The target was a dirigent protein from Mesangiospermae.

Target sequence: MAETPTTKKSLSFFGLLGMTDNILTEGPEPTSTYLGRSQGLLAASSQEEFTLVMATSFVFKGGNFSGSSLSVLGRNPFMDLVELPIVGGTGAFRFACGFAVVKTHWVNTATHDLIEEYHMTVMHY

Starting minibinder sequence: SIRIYKDKDDPNLYLVEMTGYVLASPIRWFLVWMDGDGEFWALDLKTGEIFNIEEAAARAASEGESEDARARRLFARRILPILRYAKNN

The predicted pose of the binder on its target:
Amino acid sequence: MAETPTTKKSLSFFGLLGMTDNILTEGPEPTSTYLGRSQGLLAASSQEEFTLVMATSFVFKGGNFSGSSLSVLGRNPFMDLVELPIVGGTGAFRFACGFAVVKTHWVNTATHDLIEEYHMTVMHY
Amino acid sequence: SIRIYKDKDDPNLYLVEMTGYVLASPIRWFLVWMDGDGEFWALDLKTGEIFNIEEAAARAASEGESEDARARRLFARRILPILRYAKNN
């Protein structure tokens, strides 16, 4: 599990671990309705290029799906358009499957914060 | 926006299309390794701080805790069970 200097030499950062806990909203504007949080663990998973495997849950705290969650587990190569499989969910999304398409909506060039847009297509019972 | 569809052939099946937005703050990155004595260490890439994962995970939350120390503690608590399982199997 532990990685040492190899990640720096390859520019792949192989074995590097990351943690996220981000706000999820209905729209991109600062005044947009709060939906919950996007929380995840990321790992640099390629020795040859910088790419991530990510395990991220969307936890809904408001709106139609409050108390429910959706989870993705997939490869994120940091391209303009990324597809991530939905591997399941809880609450209203029990037995969920589907996919999410992710793209960058906006970038704050001063802080390097960004707004990601998620289009989720979910099938569930 | 949220759109909910029912399958005409299977009334218990739902298709949901939704759009959501994530304010993605910079990811907090750590390098993790195990030393020759079997102890787990991490480098906090934001600050350059090297810390013992077991020690950080055991630390109690405090009012005086910096944002960076809190991030290291929470990371350590999340990863330590995984590291212990891997070491023992």
């Amino acid at each position: 599990m532990a990685e040492t200097p190899t990640t720096k030499k390859s520019l792949s950062f192989f074995g590097l671990l990351g943690m996220t806990d981000n706000i999820l909203t209905e729209g991109p504007e600062p005044t947009s309705t709060y939906l919950g949080r996007s929380q995840g663990l990321l790992a640099a998973s390629s020795q040859e290029e910088f790419t991530l495997v990510m395990a991220t849950s969307f936890v809904f705290k408001g709106g139609n799906f409050s108390g429910s969650s959706l989870s993705v587990l997939g490869r994120n190569p940091f391209m303009d358009l990324v597809e991530l499989p939905i591997v399941g969910g809880t609450g209203a999304f029990r037995f969920a499957c589907g996919f999410a398409v992710v793209k960058t909506h906006w970038v704050n060039t001063a802080t390097h914060d960004l707004i990601e847009e998620y289009h989720m297509t979910v099938m569930h019972y | 926006s949220i759109r909910i569809y029912k399958d005409k052939d299977d009334p218990n099946l739902y298709l949901v299309e939704m759009t959501g937005y994530v304010l993605a703050s910079p990811i907090r990155w750590f390098l993790v390794w195990m030393d020759g004595d079997g102890e787990f260490w991490a480098l906090d890439l934001k600050t350059g701080e090297i810390f013992n994962i077991e020690e950080a995970a055991a630390r109690a939350a405090s009012e005086g805790e910096s944002e960076d120390a809190r991030a290291r503690r929470l990371f350590a608590r999340r990863i330590l069970p995984i590291l212990r399982y891997a070491k023992n199997n």

All structures and effects on binding described here were computed, not measured, and reflect how a structure prediction model rated each interface.

## Trial 1: R77S

The mutation R77S, in helix 2 of the binder, scored about level with the starting design, which was retained. It exchanged a long, positively charged side chain for a small polar one. Neither version could be placed on the target with confidence, so no contacts could be assigned to the position.

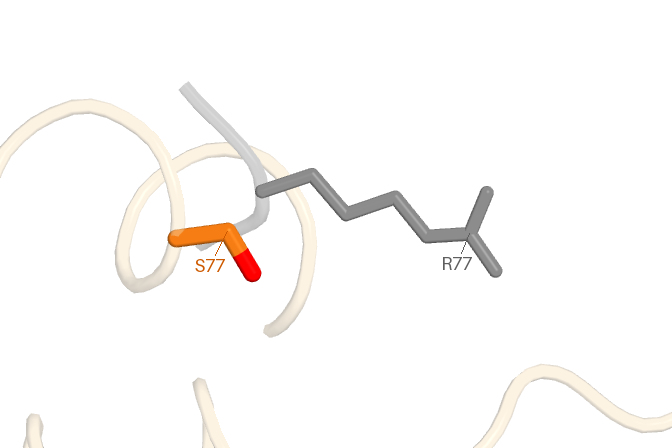
Binder mutation R77S, with the old side chain in gray and the new one in orange; target residues, blue in the close-ups, are here too distant to be drawn. The close-ups each come from a single predicted structure, whose polar contacts are dashed; the discussion ignores those that don't recur across predictions.

## Trial 2: I2Q, D10V and R28W

Combining I2Q in binder strand 1, D10V in a loop and R28W in strand 3 made no appreciable difference in silico, and the starting design was kept. The set replaced two charged residues with hydrophobic ones and made position 2 polar. The binding mode remained uncertain, so the trial said little about what these positions needed.

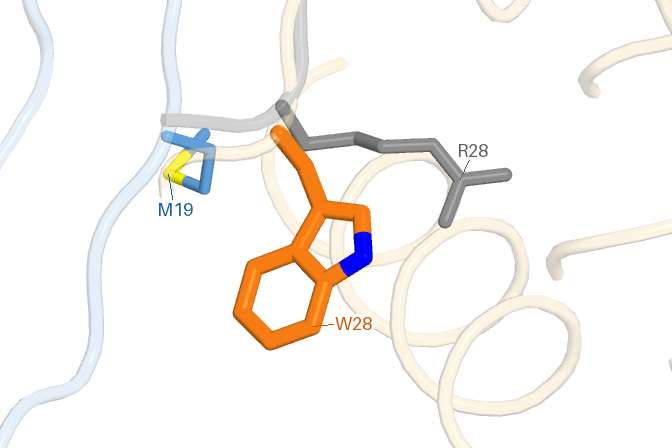
Binder mutation R28W, shown with target M19.

## Trial 3: L74E

The calculation neither favored nor disfavored L74E, which put a carboxylate in place of a leucine side chain in binder helix 2. Again there was no reliable model of the complex from which to read contacts, and the mutation was not carried forward.

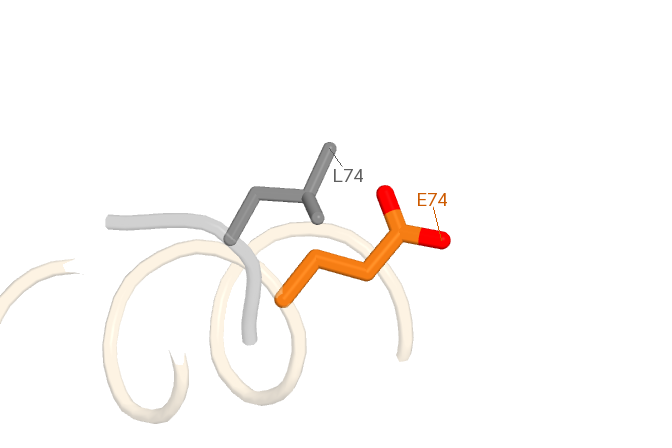
Binder mutation L74E, with the earlier binder superimposed on the new pose and no target residue near enough to be drawn.

## Trial 4: M18P

M18P, in binder strand 2, scored below the starting design and was discarded. With neither complex confidently modelled, contacts could not explain the drop. Proline lacks a backbone NH and restricts the backbone's angles, so it may have distorted the strand or interfered with its hydrogen bonding.

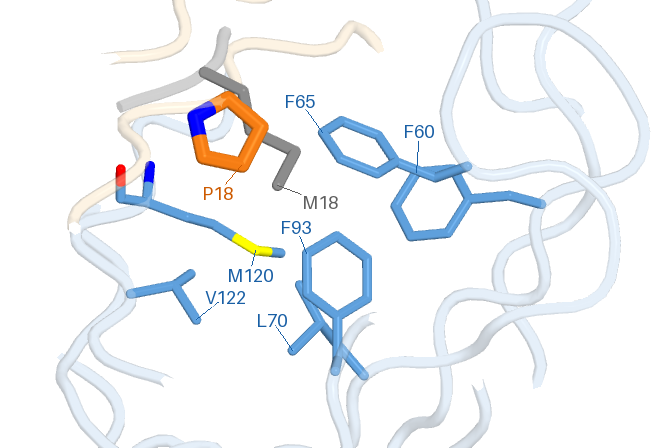
Binder mutation M18P, shown with target F60, F65, L70, F93, M120 and V122.

## Trial 5: L15F, V32W and L74P

A binder carrying L15F in strand 2, V32W in strand 3 and L74P in helix 2 scored much like the starting design, which stayed the best design so far. Two aliphatic side chains became larger aromatics, and a proline entered a helix. Its placement on the target was still unresolved, so the unchanged result was weak evidence that a formed interface would accept these residues.

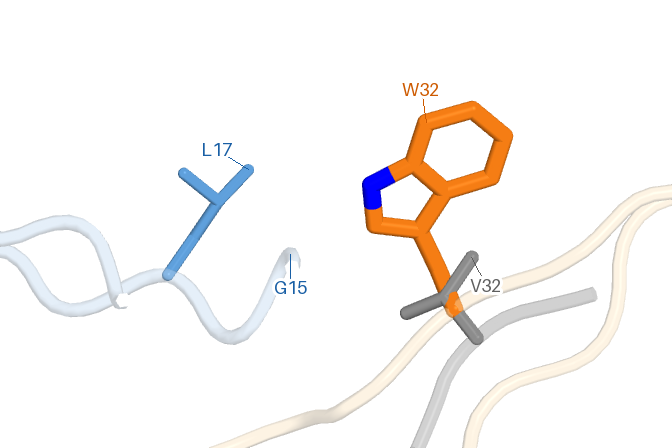
Binder mutation V32W, shown with target G15 and L17 after superimposing the earlier binder on the new pose.

## Trial 6: R78M

With R78M in helix 2, the binder outperformed the starting design in silico and became the best design so far. The arginine version had no dependable position on the target, whereas the new complex was defined well enough to show binder M78 resting against target M19 and L41.

Both target residues are hydrophobic and lie in strands. Methionine is flexible and nonpolar, and it plausibly suited this patch better than arginine, whose charge is costly to remove from water. Elsewhere in this model, binder strand 2 was linked to the target by backbone hydrogen bonding between binder G20 and target Y118.

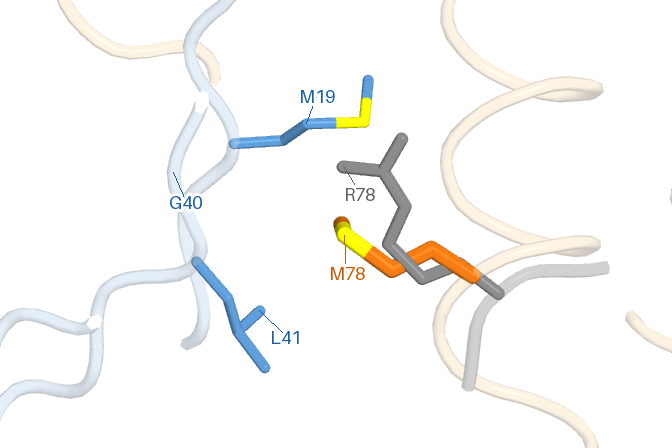
Binder mutation R78M, shown with target M19, G40 and L41.

## Trial 7: L13Q, G20I and S25G

Adding G20I in strand 2 and the loop mutations L13Q and S25G gave a design expected to be a stronger binder than the one with R78M alone. All three were carried forward.

Binder G20 had offered only its backbone to target Y118. Isoleucine preserved that hydrogen bonding and extended a side chain among target L24, L35, F58, Y118 and M120. Binder Q13 lay against target M123 and Y125, as the leucine had. At binder position 25, the serine's hydrogen bond to target D113 gave way to one from the glycine backbone to target N22. Other interactions disappeared: binder N12 with target Y125, binder P26 with target H112, and a hydrogen bond from the binder Y21 backbone to target T25.

Filling a hydrophobic site with a β-branched residue well suited to strands was a plausible source of the gain. The mutations were made together, however, so none could be credited individually.

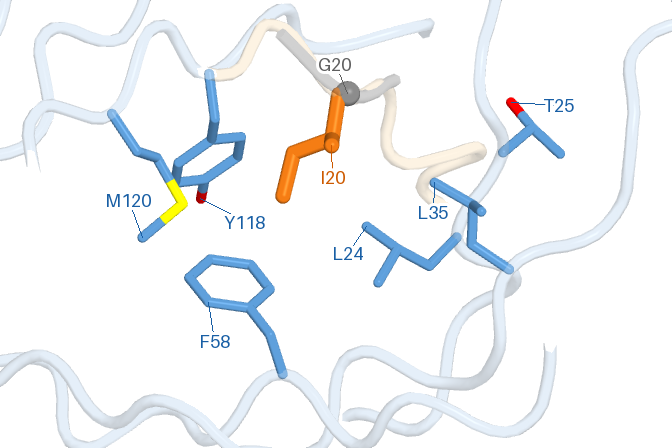
Binder mutation G20I, shown with target L24, T25, L35, F58, Y118 and M120.

## Trial 8: I20L, E63A and L74E

The combination of I20L in binder strand 2, E63A in a loop and L74E in helix 2 was predicted to be tolerated but offered no advantage, and it was not adopted. Binder L20 kept the backbone pairing with target Y118 and the contacts with target L24 and M120. Its side chain reached target F60 in place of L35, F58 and Y118, suggesting that the site could accept more than one aliphatic shape.

Binder position 63 made no consistent contact with either side chain. Position 74 had made none as leucine, but glutamate brought a negative charge near target D21. Meanwhile, binder Y21 gained a hydrogen bond to target E117, and binder F30 and M78 met target M19 and G40, respectively. These gains may have offset any repulsion.

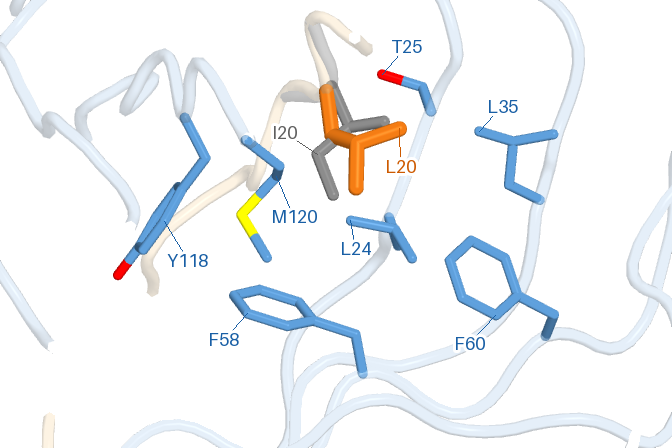
Binder mutation I20L, shown with target L24, T25, L35, F58, F60, Y118 and M120.

## Trial 9: I4T

I4T, in binder strand 1, scored on a par with the best design so far and was set aside. The isoleucine had leaned on target F65, which the smaller, more polar threonine only grazed. Binder I20 also lost its packing against target F58 and Y118. The prediction evidently did not depend much on these particular contacts.

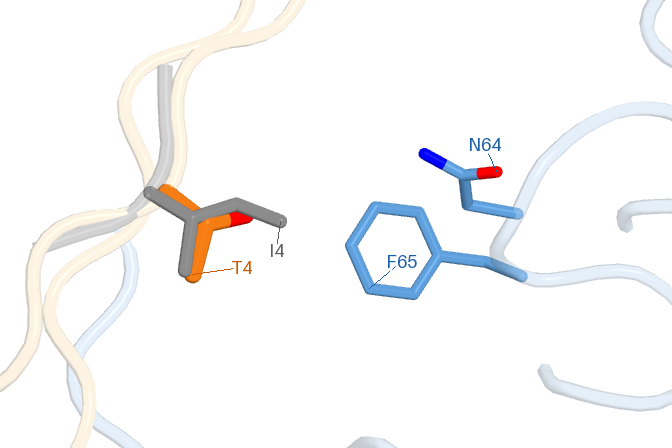
Binder mutation I4T, shown with target N64 and F65.

## Trial 10: Q13M, L23V and F75A

Together, Q13M in a binder loop, L23V in strand 2 and F75A in helix 2 were disfavored by the calculation, and none was kept. Binder M13 retained the glutamine's contacts with target M123 and Y125. Binder V23, like the leucine, paired its backbone with target I23 and touched target I23 and I115.

The clearer change was at binder position 75, where phenylalanine had spanned target L17 and M19 but alanine reached only M19. Binder L45 also lost contact with target L16. Reduced coverage of this hydrophobic target strand was the likeliest explanation, although F75A was not tested alone.

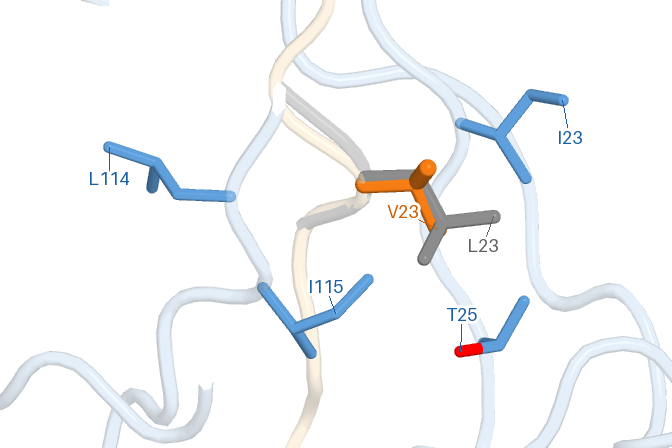
Binder mutation L23V, shown with target I23, T25, L114 and I115.

## Trial 11: N12K

Predicted binding was essentially unchanged by the binder loop mutation N12K, which was not retained. Asparagine and lysine both made only glancing contact with target H124 and Y125, consistent with a peripheral position where extra length and charge mattered little. A hydrogen bond appeared between binder Y21 and target E117 without improving the outcome.

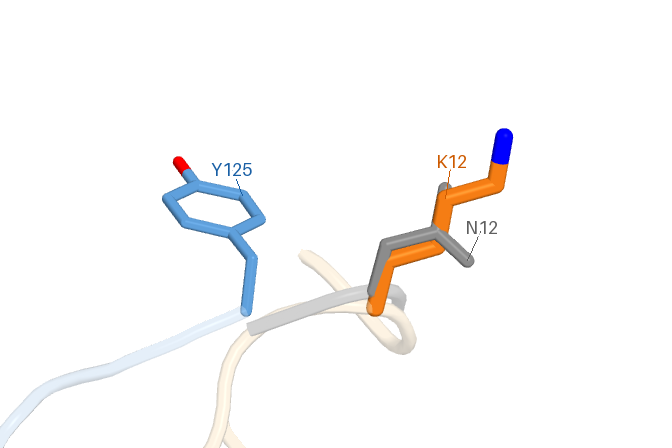
Binder mutation N12K, shown with target Y125.

## Trial 12: I27L

I27L, in the binder loop preceding strand 3, underperformed in silico, so the isoleucine stayed. Binder I27 had fitted against target G18, T20 and L42, while leucine kept T20 and L42 but lost G18. A new hydrogen bond from binder Y21 to target E117 and a contact between binder L23 and target T25 did not compensate.

Because the two residues are isomers of similar hydrophobicity, the result pointed to shape. Isoleucine branches closer to the backbone and may have better filled the space above the target glycine.

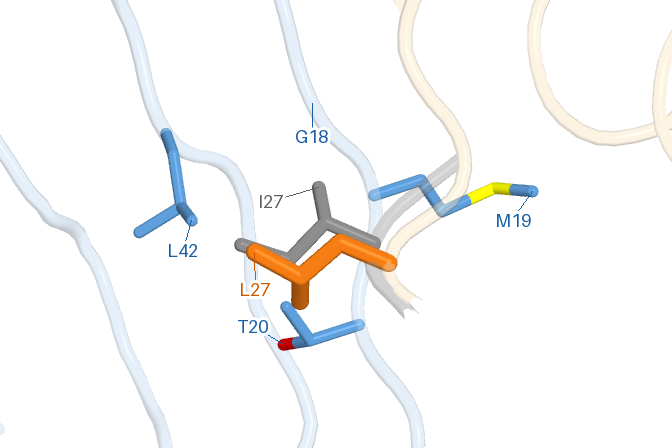
Binder mutation I27L, shown with target G18, M19, T20 and L42.

## Trial 13: L31R

L31R, in binder strand 3, was predicted to be advantageous and was incorporated into the best design so far. Arginine lay against target L16 just as leucine had, presumably through the aliphatic part of its side chain. The new interactions were elsewhere: binder W29 contacted target F13 and A44, and binder Y21 hydrogen-bonded to target E117.

The contacts at position 31 itself did not explain the improvement. Better seating of the nearby W29 was one possible cause. The Y21 hydrogen bond was a less persuasive one, as it had also formed in trials 8, 11 and 12 with no net benefit.

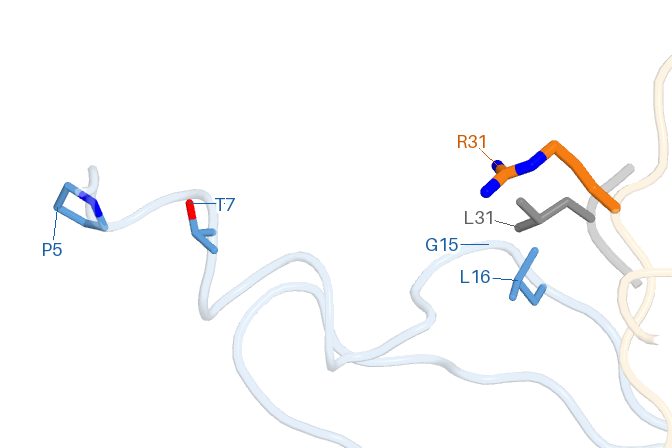
Binder mutation L31R, shown with target P5, T7, G15 and L16.

## Trial 14: A24E

The binder loop mutation A24E scored neither clearly above nor below the best design so far, and alanine was kept. Glutamate maintained the backbone pairing with target L114 and the contacts with target L114 and E116. It added a hydrogen bond to target N22, while binder Y21 gained a contact with target H105. The new carboxylate also sat close to that of target E116, and repulsion may have cancelled the benefit.

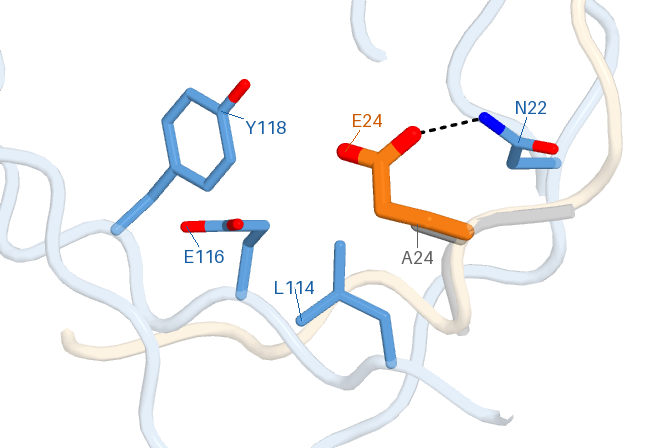
Binder mutation A24E, shown with target N22, L114, E116 and Y118.

## Trial 15: T19Y

The calculation was indifferent to T19Y in binder strand 2, and the mutation was not carried forward. Tyrosine reproduced the threonine's contacts with target E117 and H119, including a hydrogen bond to H119. Binder E17 also began to touch and hydrogen-bond to that histidine. The position appeared to have room for a larger hydroxyl-bearing residue without profiting from it.

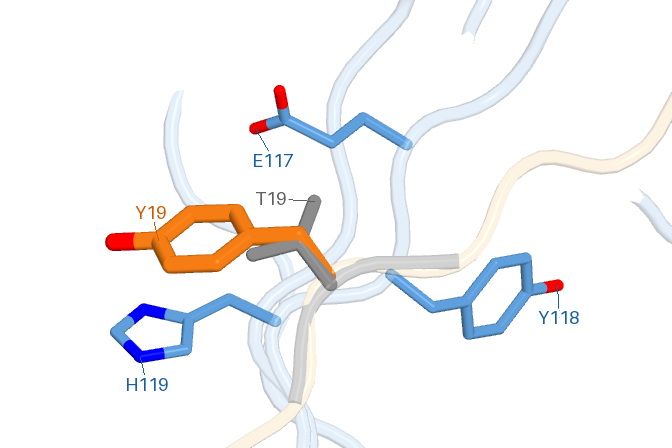
Binder mutation T19Y, shown with target E117, Y118 and H119.

## Trial 16: V32D

V32D, in strand 3, gave a design expected to be a weaker binder, and it was rejected. Both valine and aspartate only brushed target L17, but binder W29 lost its contacts with target F13, A44 and F50. A new hydrogen bond from binder R31 to the backbone of target F14 did not make up the difference.

Aspartate is charged and poorly suited to strands, so it may have shifted strand 3 and partly unseated the tryptophan. This reading agreed with trial 13, where more extensive W29 packing accompanied an improvement.

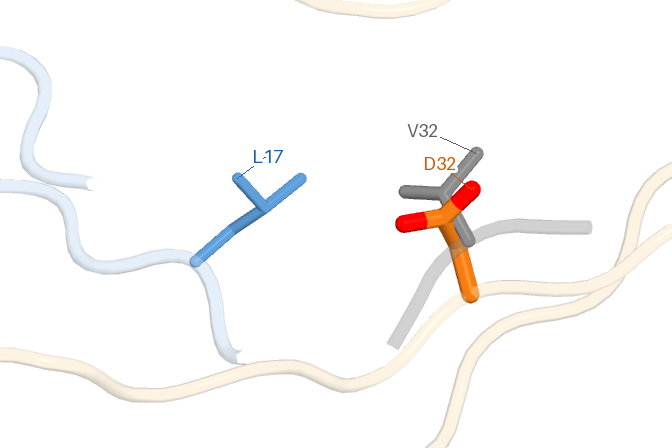
Binder mutation V32D, shown with target L17.

## Final design

The best design overall carried L13Q, G20I, S25G, L31R and R78M. It scored far above the starting design, although its interface was predicted with only moderate confidence.

Final sequence: SIRIYKDKDDPNQYLVEMTIYVLAGPIRWFRVWMDGDGEFWALDLKTGEIFNIEEAAARAASEGESEDARARRLFARMILPILRYAKNN

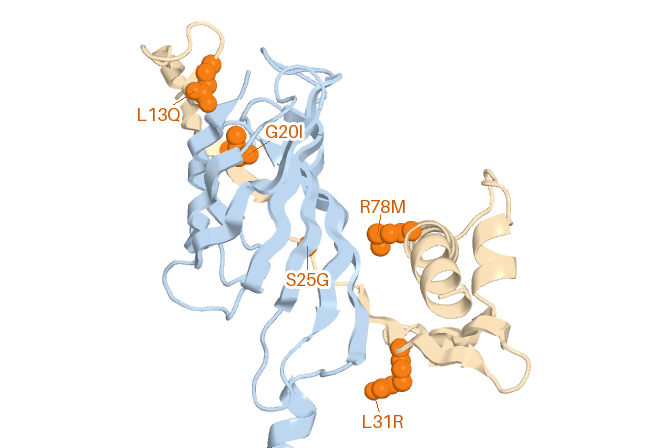
The final complex, with the target in pale blue, the binder in pale orange and the side chains that differ from the starting design as orange spheres.

## What the predictions favored

The predictions favored a binder that paired its strands with the target's and covered the neighboring hydrophobic surfaces. Binder Y14, V16, M18, I20, V22 and A24 formed a ladder of backbone hydrogen bonds with target H124, V122, M120, Y118, E116 and L114, respectively. Binder Y21 and L23 paired with target T25 and I23, and binder R28 and F30 with target M19 and L17.

On this framework, the preferred side chains were mostly nonpolar. The clearest case was methionine in place of arginine at binder position 78, which joined binder F75 and I79 over target L17, M19 and L41. Isoleucine or leucine at binder position 20 occupied the site around target L24 and M120, although neither was tested alone. Binder position 27 was more selective, preferring isoleucine to leucine. The large ring of binder W29 lay among target F13, A44, F50 and L52, and arginine was favored over leucine at binder position 31, possibly through its effect on that packing.

The calculations argued against proline at binder position 18 and aspartate at 32, both within interface strands, and less directly against trimming F75. Designs that placed acidic residues near target D21 or E116 brought no net gain, and neither did the substitutions at binder positions 4, 12 and 19. Additional hydrogen bonds alone were a poor guide to predicted binding, which appeared to depend more on intact strands and closely fitted hydrophobic side chains.